# Fitting a nanobody to acetyl-coenzyme A synthetase

How does a protein grip a surface that is partly greasy and partly charged? This site on acetyl-coenzyme A synthetase sets a loop bearing leucine and proline beside a strand with acidic residues and a helix offering a lysine. A binder has to cover the nonpolar parts without stranding the charges. All structures and binding outcomes here come from computer prediction, not from experiment.

Target sequence: MGRKDDVIKSSGYRIGPFEVESALLEHEAVLEAAITGVPDPIRGQIVKATIVLKAGYLPSDALKREIQNHVKRVTAPYKYPRLIDFTESLPKTASGKIRRAALR

Starting nanobody: EVQLAESGGGLVEPGGSLRLSCAASGRTISSFIMGWGRQAPGKQRELVATINTKGRTSYVDSVKGRFTISRDNAKNTVYLQMNSLKPEDTAVYYCNAFEYLGVDTYSESWGQGTQVTVSS

Backbone model:
Amino acid sequence: MGRKDDVIKSSGYRIGPFEVESALLEHEAVLEAAITGVPDPIRGQIVKATIVLKAGYLPSDALKREIQNHVKRVTAPYKYPRLIDFTESLPKTASGKIRRAALR
Amino acid sequence: EVQLAESGGGLVEPGGSLRLSCAASGRTISSFIMGWGRQAPGKQRELVATINTKGRTSYVDSVKGRFTISRDNAKNTVYLQMNSLKPEDTAVYYCNAFEYLGVDTYSESWGQGTQVTVSS
Repeated sequence: MGRKDDVIKSSGYRIGPFEVESALLEHEAVLEAAITGVPDPIRGQIVKATIVLKAGYLPSDALKREIQNHVKRVTAPYKYPRLIDFTESLPKTASGKIRRAALR
Repeated sequence: EVQLAESGGGLVEPGGSLRLSCAASGRTISSFIMGWGRQAPGKQRELVATINTKGRTSYVDSVKGRFTISRDNAKNTVYLQMNSLKPEDTAVYYCNAFEYLGVDTYSESWGQGTQVTVSS
């Protein structure tokens, strides 16, 4: 679940984290995903994805590129996550919501 | 560091069965995603079966219904039961151990391999 007020501003574009998270979840390898904006000296911010993979998929640079290409195809070329981190689990609050501040 | 030693390979007729074993040492396997990969001559190594820390399995289509991966954490061992073997299953089979160490930080180990040959 993404928050609407967490718009990522990258190279003059406004990128909604929820749209990118939704695109990530369409990929066959992705179990969970969280999108955050991280500072970038050229673009202002860039899109970072923190991803938990489904059983049967292991982290690799090739898989990162496949996921990035998927997001470009289903959204727009400027919306893809320029940074991807794979992790075993996402940090969550007691209510089960993703703690995005822990991912920055 | 985890060390992996495969055994159980051999020559078998089409339609036959083999059971591969992977004995782990140096570390317990309870925190590892375990798997079996195979490499046929002239081809890239491919993972064919995995089993995660909670016992959930995954298989490539070419082996579904014929191969079964299992783990015995108490014996620190992973198995691959291979039934209905075909000539195209001929390959060196490698045990794989994968562990998350942190965000975007992992370790991966492969064994030395055991040859499986399916021929008439």

Numbering runs sequentially along each chain, rather than by an antibody scheme. Every replacement is in the binder, usually in its recognition loops, CDR1 to CDR3. Each candidate is built on the incumbent, the best design so far, and its replacements carry forward only if it ranks higher.

## p.Tyr100Arg and p.Asp104Ser

Q: What happens with arginine and serine at these CDR3 positions?

A: The candidate ranks far lower, with no reliable docking. Binder Tyr100 normally lies against target Pro59, Phe86, Thr87 and Glu88. Binder Asp104 forms a salt bridge to target Lys64 and hydrogen-bonds to the Phe86 backbone, despite the like charge of nearby Asp85. Losing either the ring or the acid could be responsible.

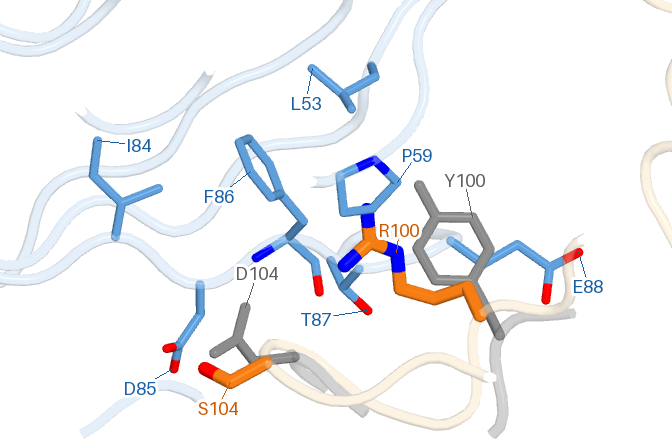
p.Tyr100Arg and p.Asp104Ser overlaid on the incumbent's pose near target Pro59, Asp85 and Phe86, with old side chains gray, new ones orange and target residues blue. The close-ups each come from a single predicted structure, whose polar contacts are dashed; some don't hold up in repeat predictions, and the text doesn't count them.

## p.Val103Phe

Q: How does a larger hydrophobic residue fare here in CDR3?

A: A much weaker binder is expected. Binder Val103 rests on target Asp85, whereas the phenylalanine version finds no dependable pose. The ring may be too bulky beside the strand.

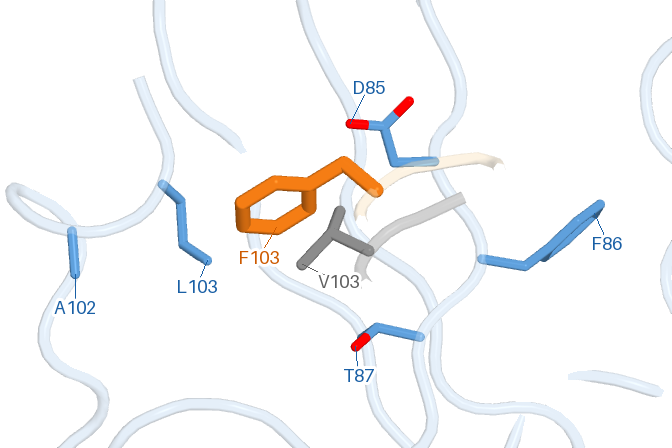
p.Val103Phe with target Asp85, Phe86 and Thr87.

## p.Ser58Ala

Q: Does removing a CDR2 hydroxyl matter?

A: Yes: it ranks higher and becomes the incumbent. Binder Ser58 only grazes target Ala55 and Gly56, while alanine settles against Ala55. A nonpolar side chain probably suits that methyl group better.

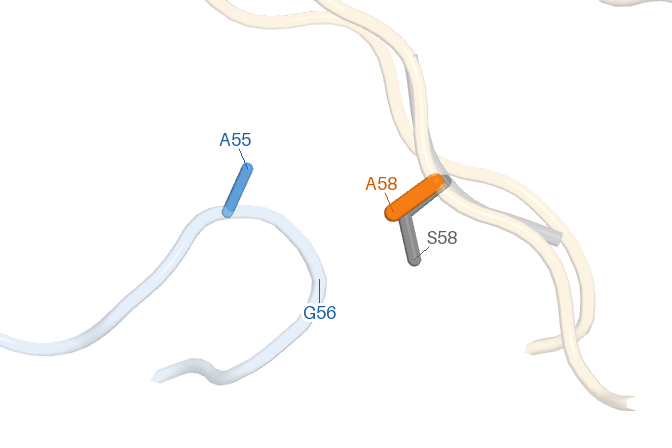
p.Ser58Ala with target Ala55 and Gly56.

## p.Tyr100Lys

Q: What does a positive charge do at this CDR3 position?

A: The candidate ranks far lower. Binder Tyr100 covers target Pro59, Thr87 and Glu88; with lysine, placement becomes uncertain. Any attraction to Glu88 apparently cannot make up for a broad ring.

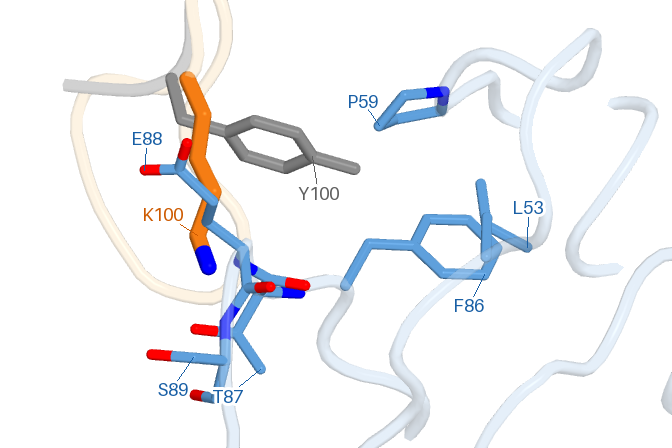
p.Tyr100Lys on the incumbent's pose, with target Pro59, Thr87 and Glu88.

## p.Phe98Trp

Q: What follows from enlarging this CDR3 ring?

A: It is expected to be a weaker binder. Both rings meet target Leu58 and Pro59, so the contacts do not explain the drop. Crowding is one possibility.

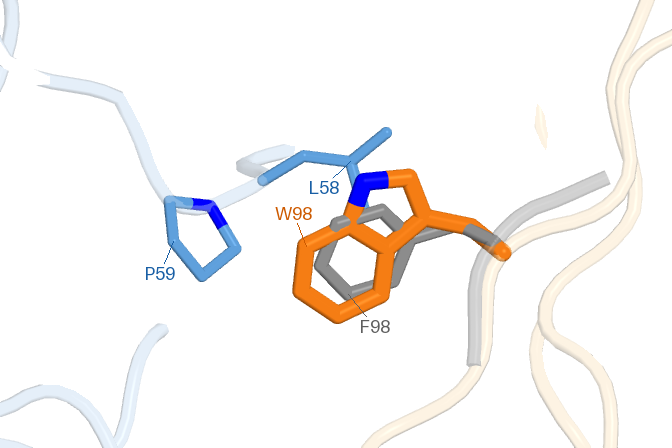
p.Phe98Trp with target Leu58 and Pro59.

## p.Tyr106Val

Q: Can valine stand in for this CDR3 tyrosine?

A: No, it ranks far lower. Binder Tyr106 leans on target Pro59 and Phe86, and valine yields no trustworthy complex. It may be too short to span them.

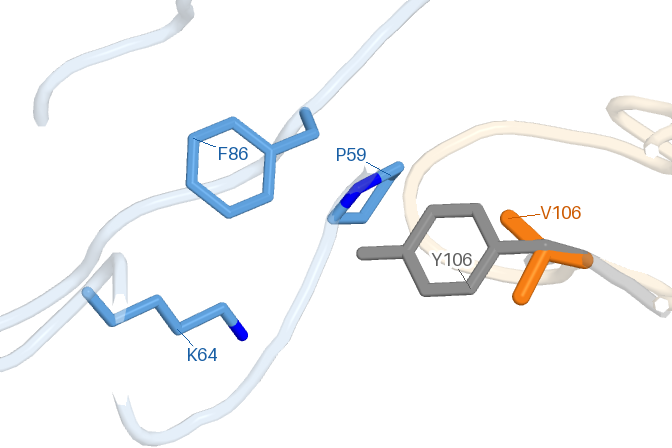
p.Tyr106Val with target Pro59, Lys64 and Phe86.

## p.Tyr100Val and p.Tyr106Met

Q: What if both CDR3 tyrosines become nonaromatic?

A: The expectation is a much weaker binder, without a settled pose. Both rings previously touch target Pro59, and proline often packs well against aromatic faces. Their separate contributions remain unresolved.

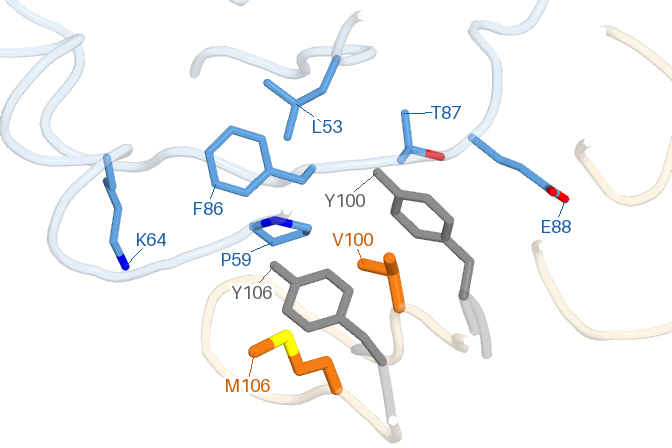
p.Tyr100Val and p.Tyr106Met with target Pro59, Phe86 and Glu88.

## p.Phe98Ile and p.Tyr106Val

Q: How do branched side chains fare at these CDR3 positions?

A: This pair ranks far lower. Binder Phe98 and Tyr106 together cover target Leu58, Pro59 and Phe86, but the candidate cannot be placed reliably. Since p.Tyr106Val does this alone, little is learned about isoleucine.

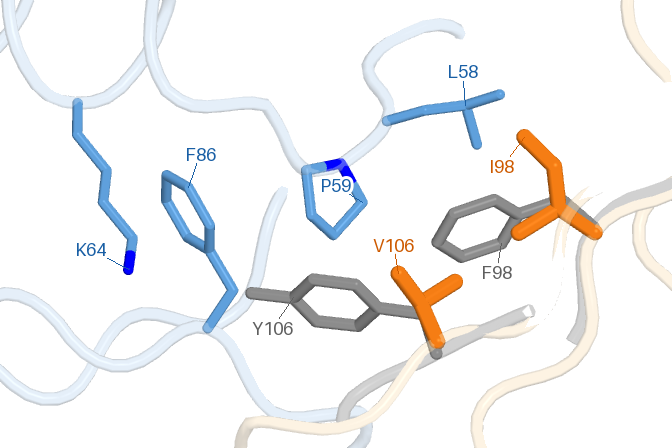
p.Phe98Ile and p.Tyr106Val on the incumbent's pose, with target Leu58, Pro59 and Phe86.

## p.Ala58Trp and p.Tyr100Trp

Q: What comes of placing tryptophan in both CDR2 and CDR3?

A: The candidate is expected to be a stronger binder and takes over as incumbent. Binder Trp58 extends alanine's contact with target Ala55 to Gly56. Binder Trp100 keeps target Pro59, Thr87 and Glu88 and also reaches Phe86. Elsewhere, binder Leu47 gains target Gly56, and binder Val103 gains target Thr87. Wider coverage plausibly helps, though neither tryptophan can be credited individually.

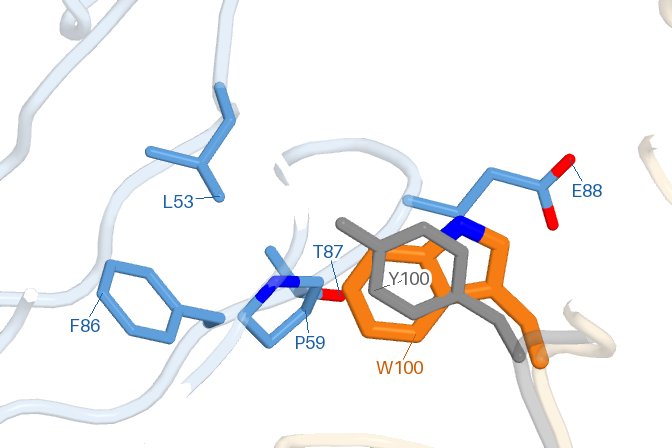
p.Tyr100Trp with target Pro59, Phe86, Thr87 and Glu88.

## p.Ile33Thr and p.Asn52Ser

Q: Do small hydroxyl side chains in CDR1 and CDR2 make a difference?

A: The ranking is essentially unchanged, so the incumbent stays. Although binder Ile33 touches target Leu58 in the starting design, neither position now holds a consistent contact, before or after replacement. That probably explains the tolerance.

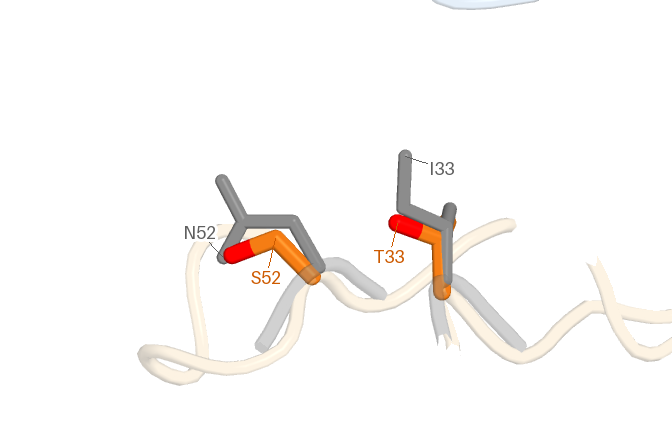
p.Ile33Thr and p.Asn52Ser, with no target residue near enough to draw.

## p.Asp104Glu and p.Tyr106His

Q: What do a longer acid and a smaller ring do in CDR3?

A: They rank far lower, leaving no credible docking. In the incumbent, binder Asp104 engages target Lys64 and the Phe86 backbone, while binder Tyr106 rests on target Pro59. Glutamate may misplace the charge, histidine may pack less well, or both.

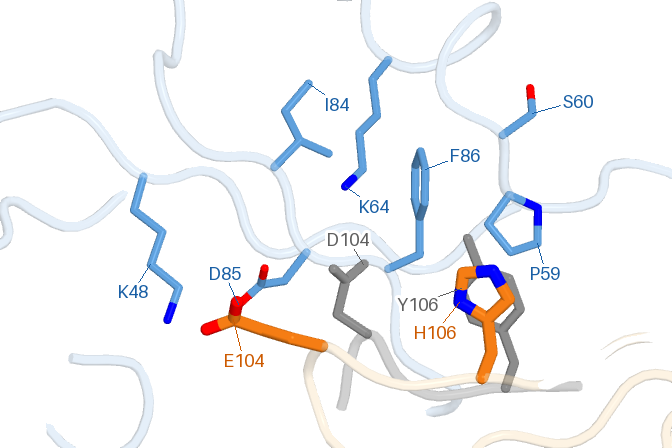
p.Asp104Glu and p.Tyr106His with target Pro59, Lys64 and Phe86.

## p.Phe98Leu and p.Glu108Ile

Q: How does CDR3 respond to leucine and isoleucine here?

A: The pair ranks higher, giving a new incumbent. Binder Leu98 preserves phenylalanine's contacts with target Leu58 and Pro59. Binder Glu108 merely brushes target Leu58, whereas Ile108 nestles against it and Pro59. Binder framework residue Trp110 also reaches target Leu58. Together, the replacements seem to build a better hydrophobic cluster.

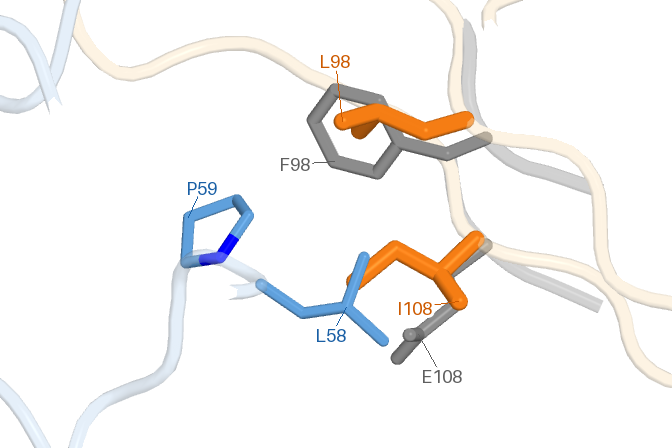
p.Phe98Leu and p.Glu108Ile with target Leu58 and Pro59.

## p.Gly102Arg and p.Val103Gly

Q: What happens when these CDR3 neighbors gain and lose a side chain?

A: A much weaker binder is expected. Binder Gly102 skims target Phe86, and binder Val103 rests on target Asp85 and Thr87; neither successor keeps a steady contact. Binder Asp104 also loses its salt bridge and its hydrogen bonds to target Phe86. The loop appears to shift, and a new hydrogen bond from binder Tyr106 to the target Ser60 backbone does not compensate.

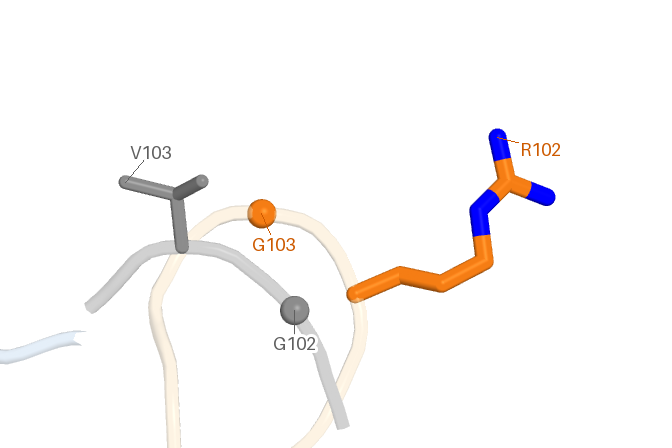
p.Gly102Arg and p.Val103Gly, with the incumbent overlaid on the new pose and no target residue near enough to draw.

## p.Leu98Phe and p.Ile108Tyr

Q: How do aromatic rings fare at these CDR3 positions?

A: They rank lower. Binder Phe98 retains leucine's contacts with target Leu58 and Pro59, but Tyr108 only grazes Pro59, where isoleucine packs against both. Binder Trp110 loses target Leu58 too. The paired rings may fit the cluster less snugly.

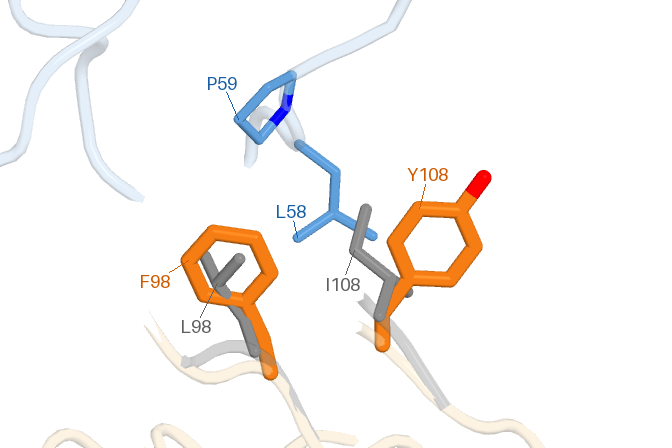
p.Leu98Phe and p.Ile108Tyr with target Leu58 and Pro59.

## p.Trp100Ile

Q: What is the effect of a branched hydrophobic residue at this CDR3 position?

A: It is expected to be a much weaker binder. Binder Trp100 spans target Pro59, Phe86, Thr87 and Glu88, while isoleucine gives no convincing pose. Nonpolar character alone seems insufficient without a broad, flat face.

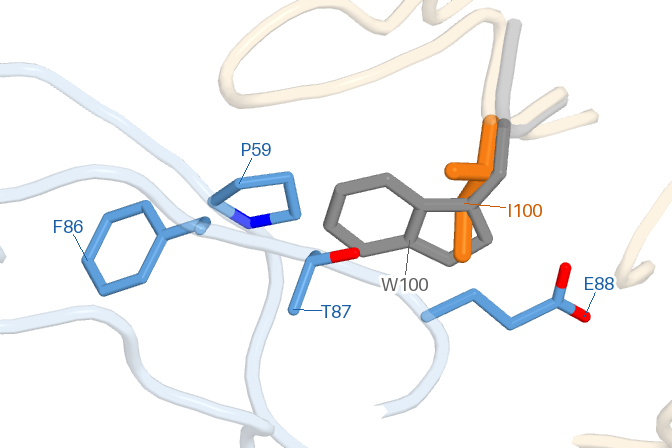
p.Trp100Ile on the incumbent's pose, with target Pro59, Phe86, Thr87 and Glu88.

## p.Leu98Pro

Q: What does proline do at the base of CDR3?

A: The candidate ranks far lower. Binder Leu98 sits against target Leu58 and Pro59, and with proline the docking is unresolved. Its shorter reach, restricted backbone and missing amide hydrogen could all contribute.

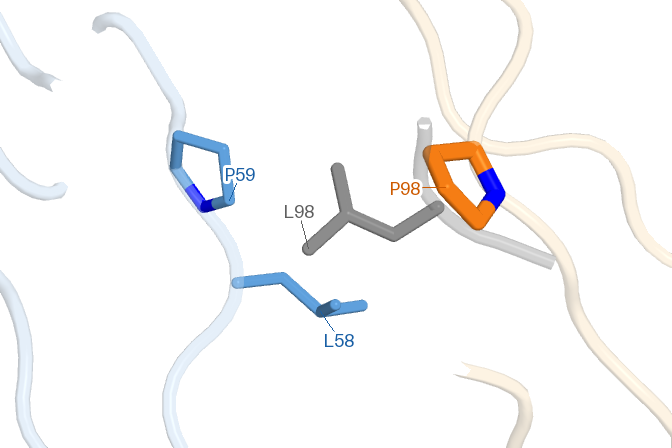
p.Leu98Pro on the incumbent's pose, with target Leu58 and Pro59.

## What this target wants

The best design carries p.Ser58Trp (by way of alanine), p.Phe98Leu, p.Tyr100Trp and p.Glu108Ile. It ranks far higher than the start, and its interface is predicted with confidence.

Final nanobody: EVQLAESGGGLVEPGGSLRLSCAASGRTISSFIMGWGRQAPGKQRELVATINTKGRTWYVDSVKGRFTISRDNAKNTVYLQMNSLKPEDTAVYYCNALEWLGVDTYSISWGQGTQVTVSS

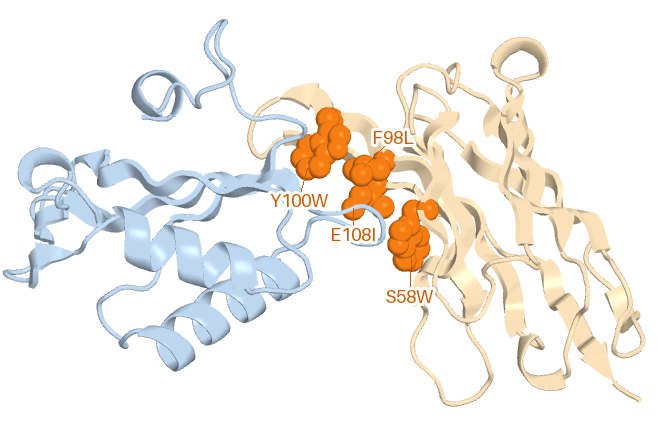
The final complex, with the target pale blue, the binder pale orange and side chains that differ from the start as orange spheres.

The predictions favor hydrophobic cover over the target loop. Binder Leu98 and Ile108 surround target Leu58 and Pro59, supported by framework Leu47 and Trp110. Binder position 58 prefers a nonpolar side chain facing target Ala55, and accommodates tryptophan. A broad aromatic at binder position 100 links target Pro59 to the strand, with Tyr106 also covering that proline.

Along the strand, the predictions favor keeping a compact binder Val103, and Asp104 for its bonds to target Lys64 and the Phe86 backbone, although the aspartate is never replaced alone. They argue against nonaromatic residues at binder position 100, tryptophan or proline at 98, phenylalanine at 103, valine at 106, and changes that pull CDR3 away from the strand.